Mutational analysis of a nanobody designed against a YbaK/EbsC family protein

The target is a YbaK/EbsC family protein from Eubacteriales.

Target sequence: MSLEKAKTMSFLVDGEPILILTEGTAKVDNRKYKDLFHVKAKMIPFGEVEEYIGHAPGGVCPFGIKEGITVYLDESLKRFETVYPAAGNDHSAVRLTIAELEDVAGACGWIDVCKEILL

Starting nanobody, numbered sequentially along the chain: EVQLVESGGGLVKPGGSLRLSCAASGFTVSTALMAWFRQAPGKEREFVSAITPSGNTNYVDSVKGRFTISRDNAKNSLYLQMNSLRAEDTAVYYCAAYVRNPRGPGTLGYWGQGTLVTVSS

Predicted starting complex, target first:
């Protein structure tokens, strides 16, 4: 079965917003995150998400975001053929292949900051 | 300067059909995630349909089998063929584009001003 929800997480790195797309149940590994970004993982506060990103907390996605936001894809997504990210609100999702997601999200690269998934 | 201009809305009886058009300028529609949303009076804007750069289509369940999204790359335009229209399809329909940011990572969202569709006896 290739159906899987993706989630979009929003963080501040040295005060600048970023998005990380992960498999929907994935959890951030703080050591991996700190090794890559050289700061502790700091999520954008719930009440500030729309101001930083341009989407309400339940509708955060990589599409139609404010300028200056770097978008990363996490390796946890690579085990799926297709994913269903939100499309700008909490009532919609768009089916995309992983290649399409990379393209239409305007991602700058792949990273590995989530905990390992055990069978 | 991205612009999206919708047309084709109007008054139609239940069971009828309309074809909405969205003329795009400032980007190439085949490179963007293109979508239709609608907003009925007093309700939140809701997703209707999308077409990806590779041509994959998506629809909200309530319109599947009745609506067809398409694009014409030569005319740089997006379309929504709406058949078997129902009163609950009454809304302002918006064209949306999610366009790669030319100045950096991410995509930027653009919206048209909308075209009204009224389905009434």

All structures and outcomes below are computational predictions, and none has been tested by experiment.

(1) The first mutant is P53V/G106I/L108T. In the starting binder, P53 rests on target V104, G106 forms a backbone hydrogen bond with the target's own G106, and L108 lies against target E67. The mutant ranks far worse than the start, which remains the running best. No reliable binding mode emerges; isoleucine may crowd the backbone pairing, but the three effects cannot be separated.

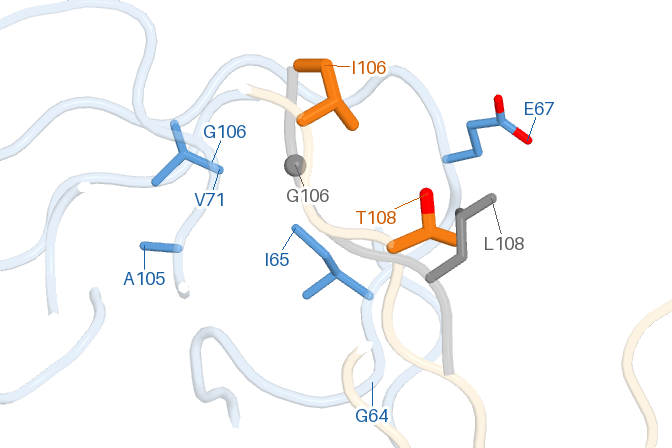
G106I/L108T near target G64, E67 and G106, with old side chains in gray, new ones in orange and target residues in blue. Only one of the repeated predictions is pictured each time, with dashes for its possible hydrogen bonds; the text goes by what most predictions agree on, which may be fewer bonds.

(2) P53V/P105L/T107V alters binder P53 again, along with P105, which touches target T70, and T107, which hydrogen-bonds to the target backbone at P62, G64 and I65. The combination is predicted to be deleterious, and its placement on the target is uncertain. Valine resembles threonine in shape but lacks its hydroxyl, so lost hydrogen bonds are one plausible cause.

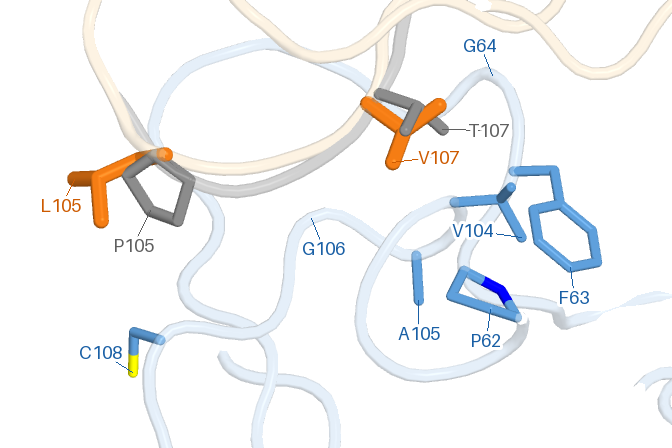
T107V/P105L laid onto the earlier design's pose, near target P62, G64 and A105.

(3) S54R/P105Y replaces a CDR2 serine hydrogen-bonded to target E100 and the CDR3 proline beside target T70. The pair is expected to help and becomes the running best. Binder R54 lies along target A99 and E100 and forms a salt bridge with target D103, while binder R100 loses its own bridge to that residue. The tyrosine covers target T70, V71, A107 and C108. Either larger side chain could account for the gain by burying more surface.

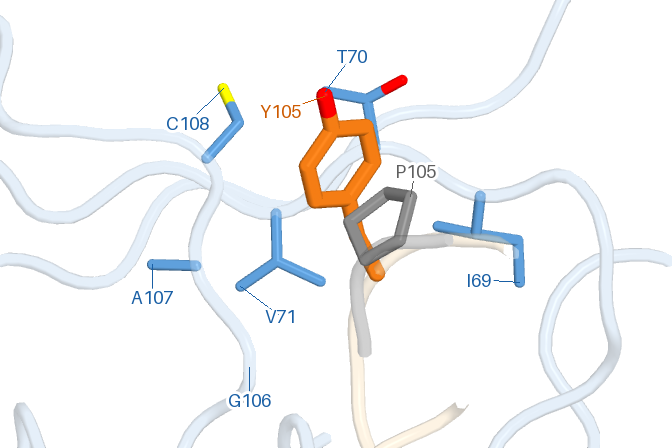
P105Y with target T70, V71, A107 and C108.

(4) N101R/L108T changes two CDR3 residues that now only graze the target, N101 at E67 and L108 at G64, I65 and E67. This mutant ranks better and is carried forward. Binder R101 lies against target E67 and hydrogen-bonds to the backbone of target I65, whereas T108 stays peripheral. Arginine's reach into this target loop probably contributes, although neither mutation is tested alone.

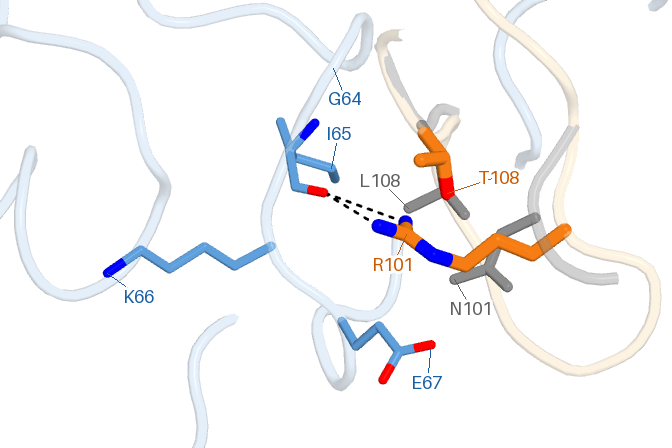
N101R/L108T beside target G64, I65, K66 and E67.

(5) In L33W/Y105W, tryptophan replaces the CDR1 leucine seated on target F63 and V104 and the tyrosine covering target T70, V71, A107 and C108. The result is computed to be highly unfavorable, with no dependable complex. One or both indole rings may be too large for the space available.

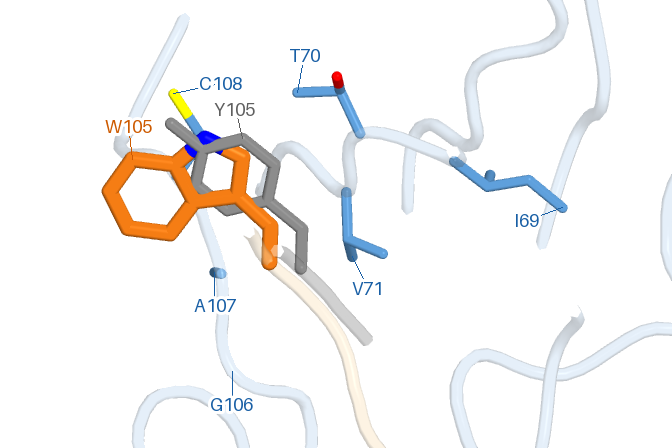
Y105W with target T70, V71, A107 and C108.

(6) Next is N56S/R100L/T108H. Binder N56 hydrogen-bonds to target E100, R100 bonds to the backbone of target D103 and touches target V104 and G106, and T108 skims target G64. Predicted to be beneficial, this mutant becomes the running best. S56 keeps the hydrogen bond, L100 retains the contact with target V104, and H108 remains marginal. Elsewhere, binder R101 gains a bond to the backbone of target K66, binder G104 pairs with the backbone of target V71, and Y105 trades target V71, A107 and C108 for G68. A nonpolar leucine may suit the valine it meets and let CDR3 settle differently, but the gain belongs to the three mutations together.

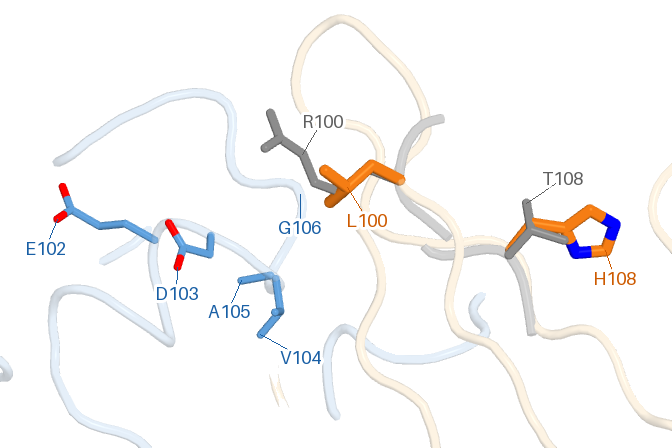
R100L/T108H with target D103, V104 and G106.

(7) L33I/R101I affects the leucine on target F63 and V104 and the arginine bonded to the target backbone at I65 and K66. It is expected to reduce affinity sharply. I33 keeps the leucine's partners and adds target V94, but I101 retains only the contact with target E67. Binder F47 and N58 also lose their hold on target V94. The cost may come from isoleucine's inability to donate side-chain hydrogen bonds at 101, from disturbed packing around 33, or from both.

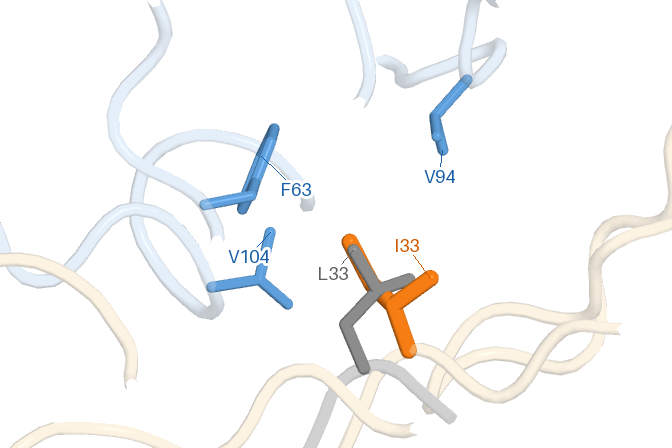
L33I among target F63, V94 and V104.

(8) N58D/G104V replaces the asparagine that contacts target V94 and R95 and the glycine paired with the backbone of target V71. The mutant ranks far below the running best. D58 preserves the asparagine's hydrogen bond to the R95 backbone, but the new valine makes no lasting contact, and binder E44 approaches the like-charged target D90. Binder L100, R101 and Y105 each lose a contact, suggesting that a branched residue at 104 distorts CDR3.

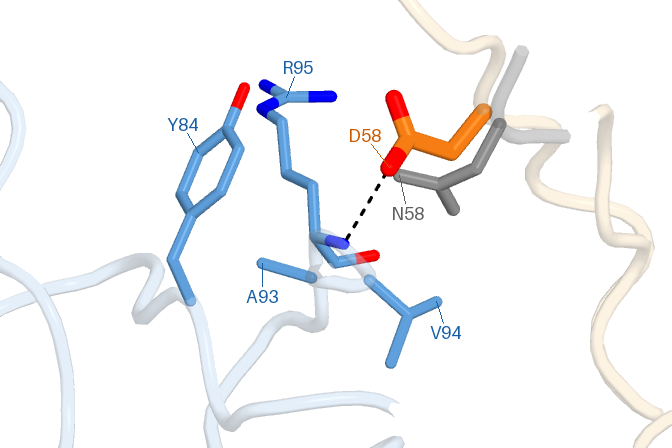
N58D with target Y84, A93, V94 and R95.

(9) R54S/L100R restores two starting residues, replacing the arginine on target A99, E100 and D103 and the leucine on target V104. This is expected to hurt considerably. S54 hydrogen-bonds to target E100 and R100 takes over the salt bridge to target D103, but CDR3 loses its bonds to target K66 and V71. Those bonds appeared when leucine entered position 100, which hints that it supports a loop arrangement worth more than a salt bridge from that site.

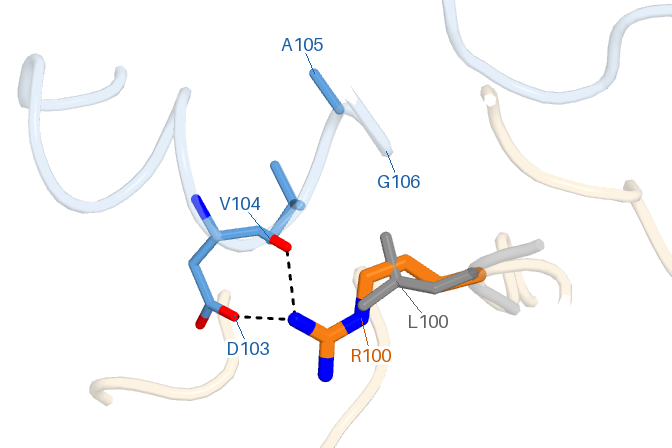
L100R beside target D103, V104, A105 and G106.

(10) L33I/R54Y/N58I changes the binder residues that meet target F63 and V104, the acidic helix around D103, and V94 and R95, respectively. It is predicted to be strongly deleterious, and no trustworthy pose is found. Isoleucine cannot reproduce a side-chain hydrogen bond from N58, though any of the mutations could be responsible.

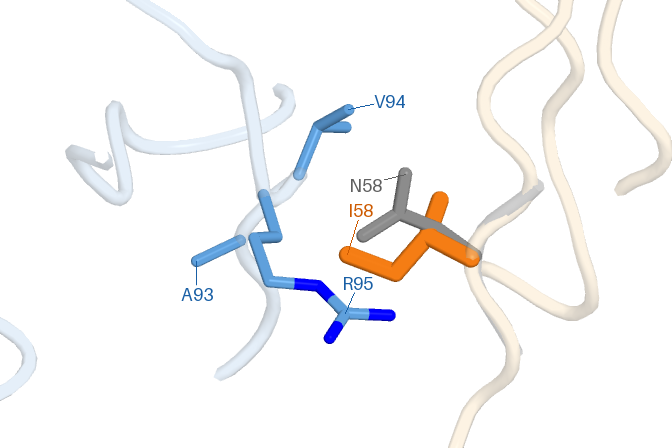
N58I laid onto the earlier design's pose, near target A93, V94 and R95.

(11) N58S/T107V alters two binder residues that hydrogen-bond to the target backbone, N58 at R95 and T107 at P62, G64 and I65. The pair is computed to be very unfavorable and leaves the binding mode unresolved. Serine may be too short to substitute for asparagine, while valine again removes the threonine hydroxyl.

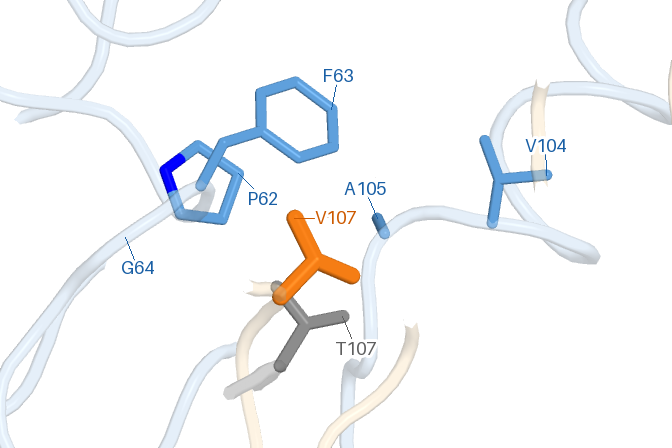
T107V with target P62, F63 and G64.

(12) G106E/G109V adds side chains to two binder glycines, the first paired with target G106 and the second just brushing target G64. The mutant ranks much worse and cannot be placed with confidence. As with G106I, the loop may need glycine's small size or flexibility, although neither substitution at 106 occurs alone.

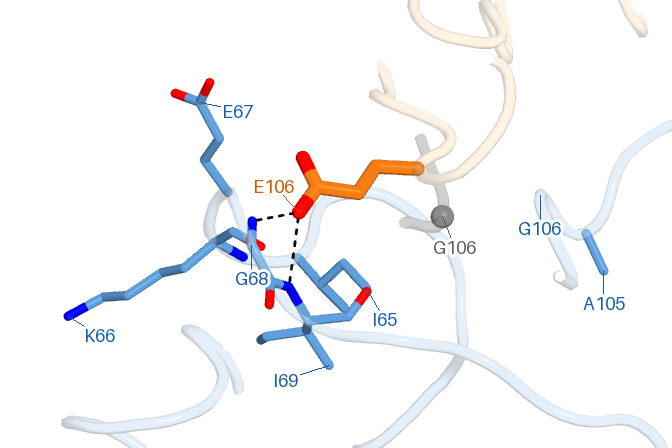
G106E near target I65, E67, I69 and G106.

(13) L33P/G104P puts proline at the binder sites touching target F63 and V104 and the backbone of target V71. A large reduction in affinity is expected, and no convincing complex is modelled. Proline restricts the backbone and lacks an amide hydrogen, so it could upset the conformation of either loop.

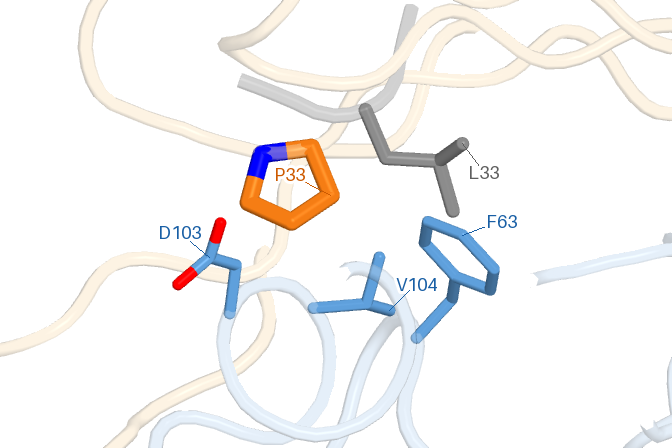
L33P with target F63, D103 and V104.

(14) G104F/Y105M/T107D spans much of the CDR3 contact. Binder G104 pairs with target V71, Y105 lies over target G68 to T70, and T107 bonds to target P62, G64 and I65. The set is computed to be strongly unfavorable. Without a reliable pose the cause is unclear, but aspartate would probably be a poor partner for the backbone carbonyls around T107.

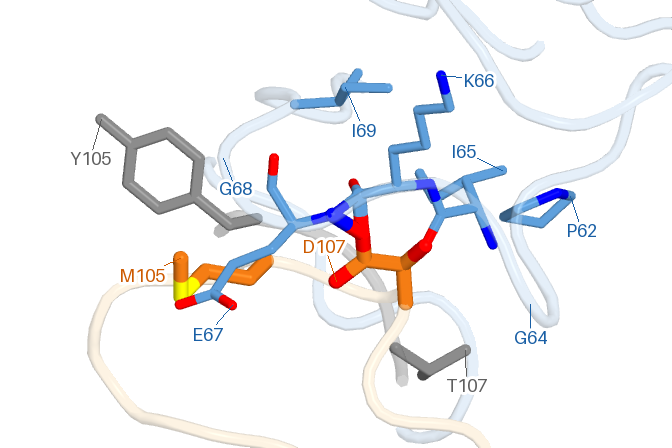
T107D/Y105M near target P62, G64, I65, G68 and I69.

(15) R54S/L100R/R101G replaces the binder side chains that engage target D103, V104 and the I65 to E67 loop, respectively. The mutant is expected to hurt greatly, and its orientation is undetermined. The two reversions already rank far worse without R101G, so little can be inferred about the glycine.

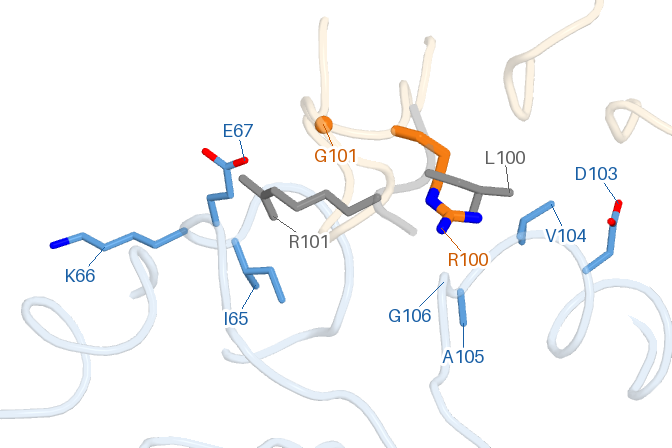
L100R/R101G with target I65, K66, E67, D103 and V104.

(16) R54S/R101G keeps binder L100 while removing the arginines on the target's acidic helix and its I65 to E67 loop. It too ranks far worse, again without a credible pose. L100 apparently cannot compensate for losing both long side chains, though their separate contributions remain unknown.

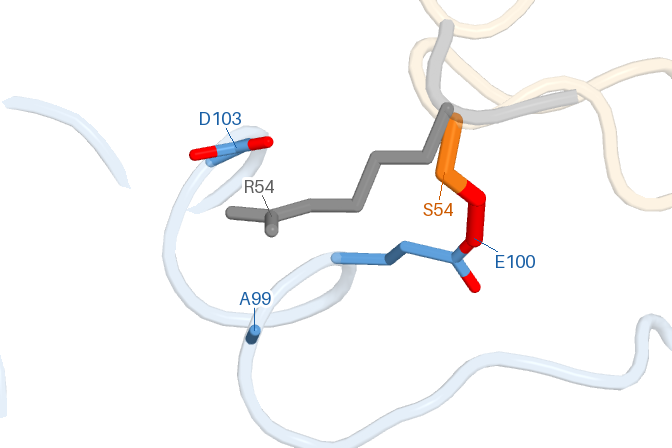
R54S beside target A99, E100 and D103.

(17) R54K/T107N exchanges the arginine bridging to target D103 and the threonine bonded to target P62, G64 and I65. The change is predicted to be severely deleterious. K54 maintains the salt bridge, but N107 keeps only a backbone bond to target G64. The binder shifts, and its T52 and N58 lose their hydrogen bonds to target E100 and R95. Disruption of the threonine's network seems the likelier cause, implying that polarity alone is insufficient at 107.

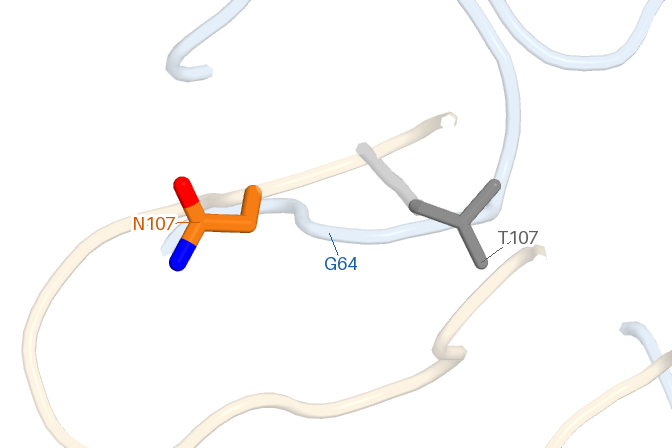
T107N near target G64, with the old binder laid onto the new pose.

(18) R54L/Y105E replaces the arginine on target A99, E100 and D103 and the tyrosine over target G68, I69 and T70. The pair is predicted to be roughly neutral, and the running best is retained. L54 rests on target E100 with no salt bridge, while E105 keeps target G68, I69 and the backbone bond to target G106. Unless opposing effects cancel, neither the charge at 54 nor the ring at 105 appears essential.

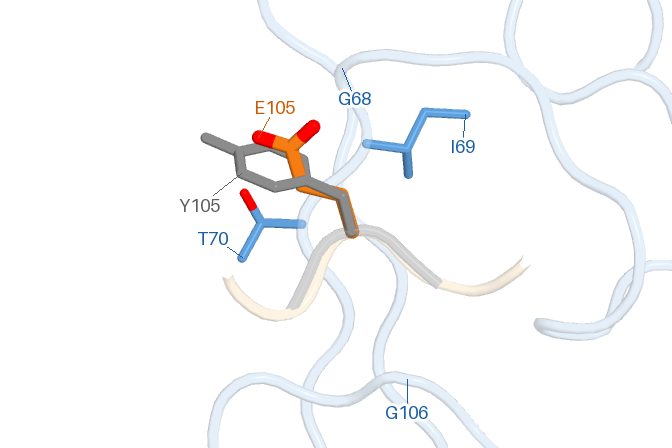
Y105E with target G68, I69, T70 and G106.

(19) R101H/G104T changes the arginine bonded to target I65 and K66 and the glycine paired with target V71. Affinity is expected to fall substantially. H101 touches target E67 but makes neither hydrogen bond, T104 has no stable partner, and binder Y105 moves toward target A107 and C108, losing its backbone bond to target G106. Histidine probably lacks arginine's reach, and threonine, like valine, may disfavor the conformation that glycine allows.

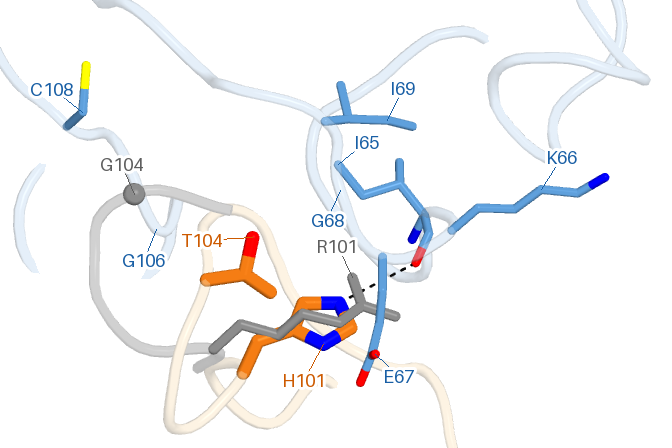
R101H/G104T near target I65, K66, E67, G106 and C108.

The best design overall is mutant 6, which carries S54R/N56S/R100L/N101R/P105Y/L108H relative to the start. It ranks far better than the starting nanobody, and its interface is predicted with confidence.

Final sequence: EVQLVESGGGLVKPGGSLRLSCAASGFTVSTALMAWFRQAPGKEREFVSAITPRGSTNYVDSVKGRFTISRDNAKNSLYLQMNSLRAEDTAVYYCAAYVLRPRGYGTHGYWGQGTLVTVSS

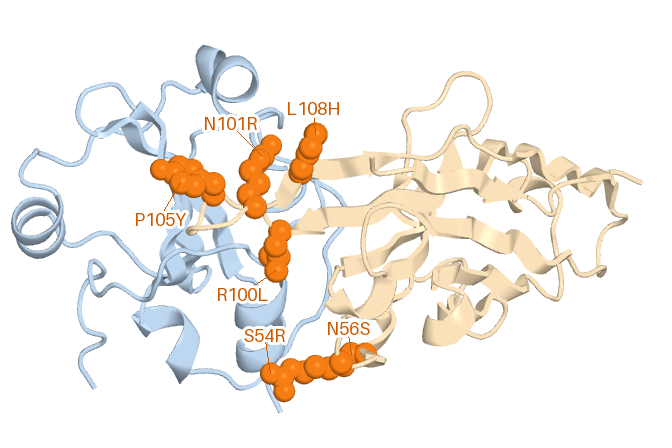
The final complex, with the target in pale blue, the binder in pale orange and side chains that differ from the start as orange spheres.

Against this target, the predictions favor a CDR3 that hydrogen-bonds to exposed backbone. In the binder, that means a long donor such as arginine at 101, glycines at 104 and 106, and threonine at 107. They also favor moderately sized nonpolar side chains around target F63 and V104, supplied by binder L33, P53 and L100, with Y98 alongside. In CDR2, the hydroxyls of T52 and S56 suit target E100, while N58 bonds to the backbone of target R95 and joins framework F47 on target V94.

Binder positions 54 and 105 appear more permissive, since leucine and glutamate together rank about as well as arginine and tyrosine, and position 108 makes little contact. Because mutations always occur in combination, warnings about single sites remain inferences. With that caveat, the predictions disfavor adding side chains at binder G104 or G106, shortening R101, restoring S54 and R100 together, and replacing L33, N58 or T107, even with similar residues.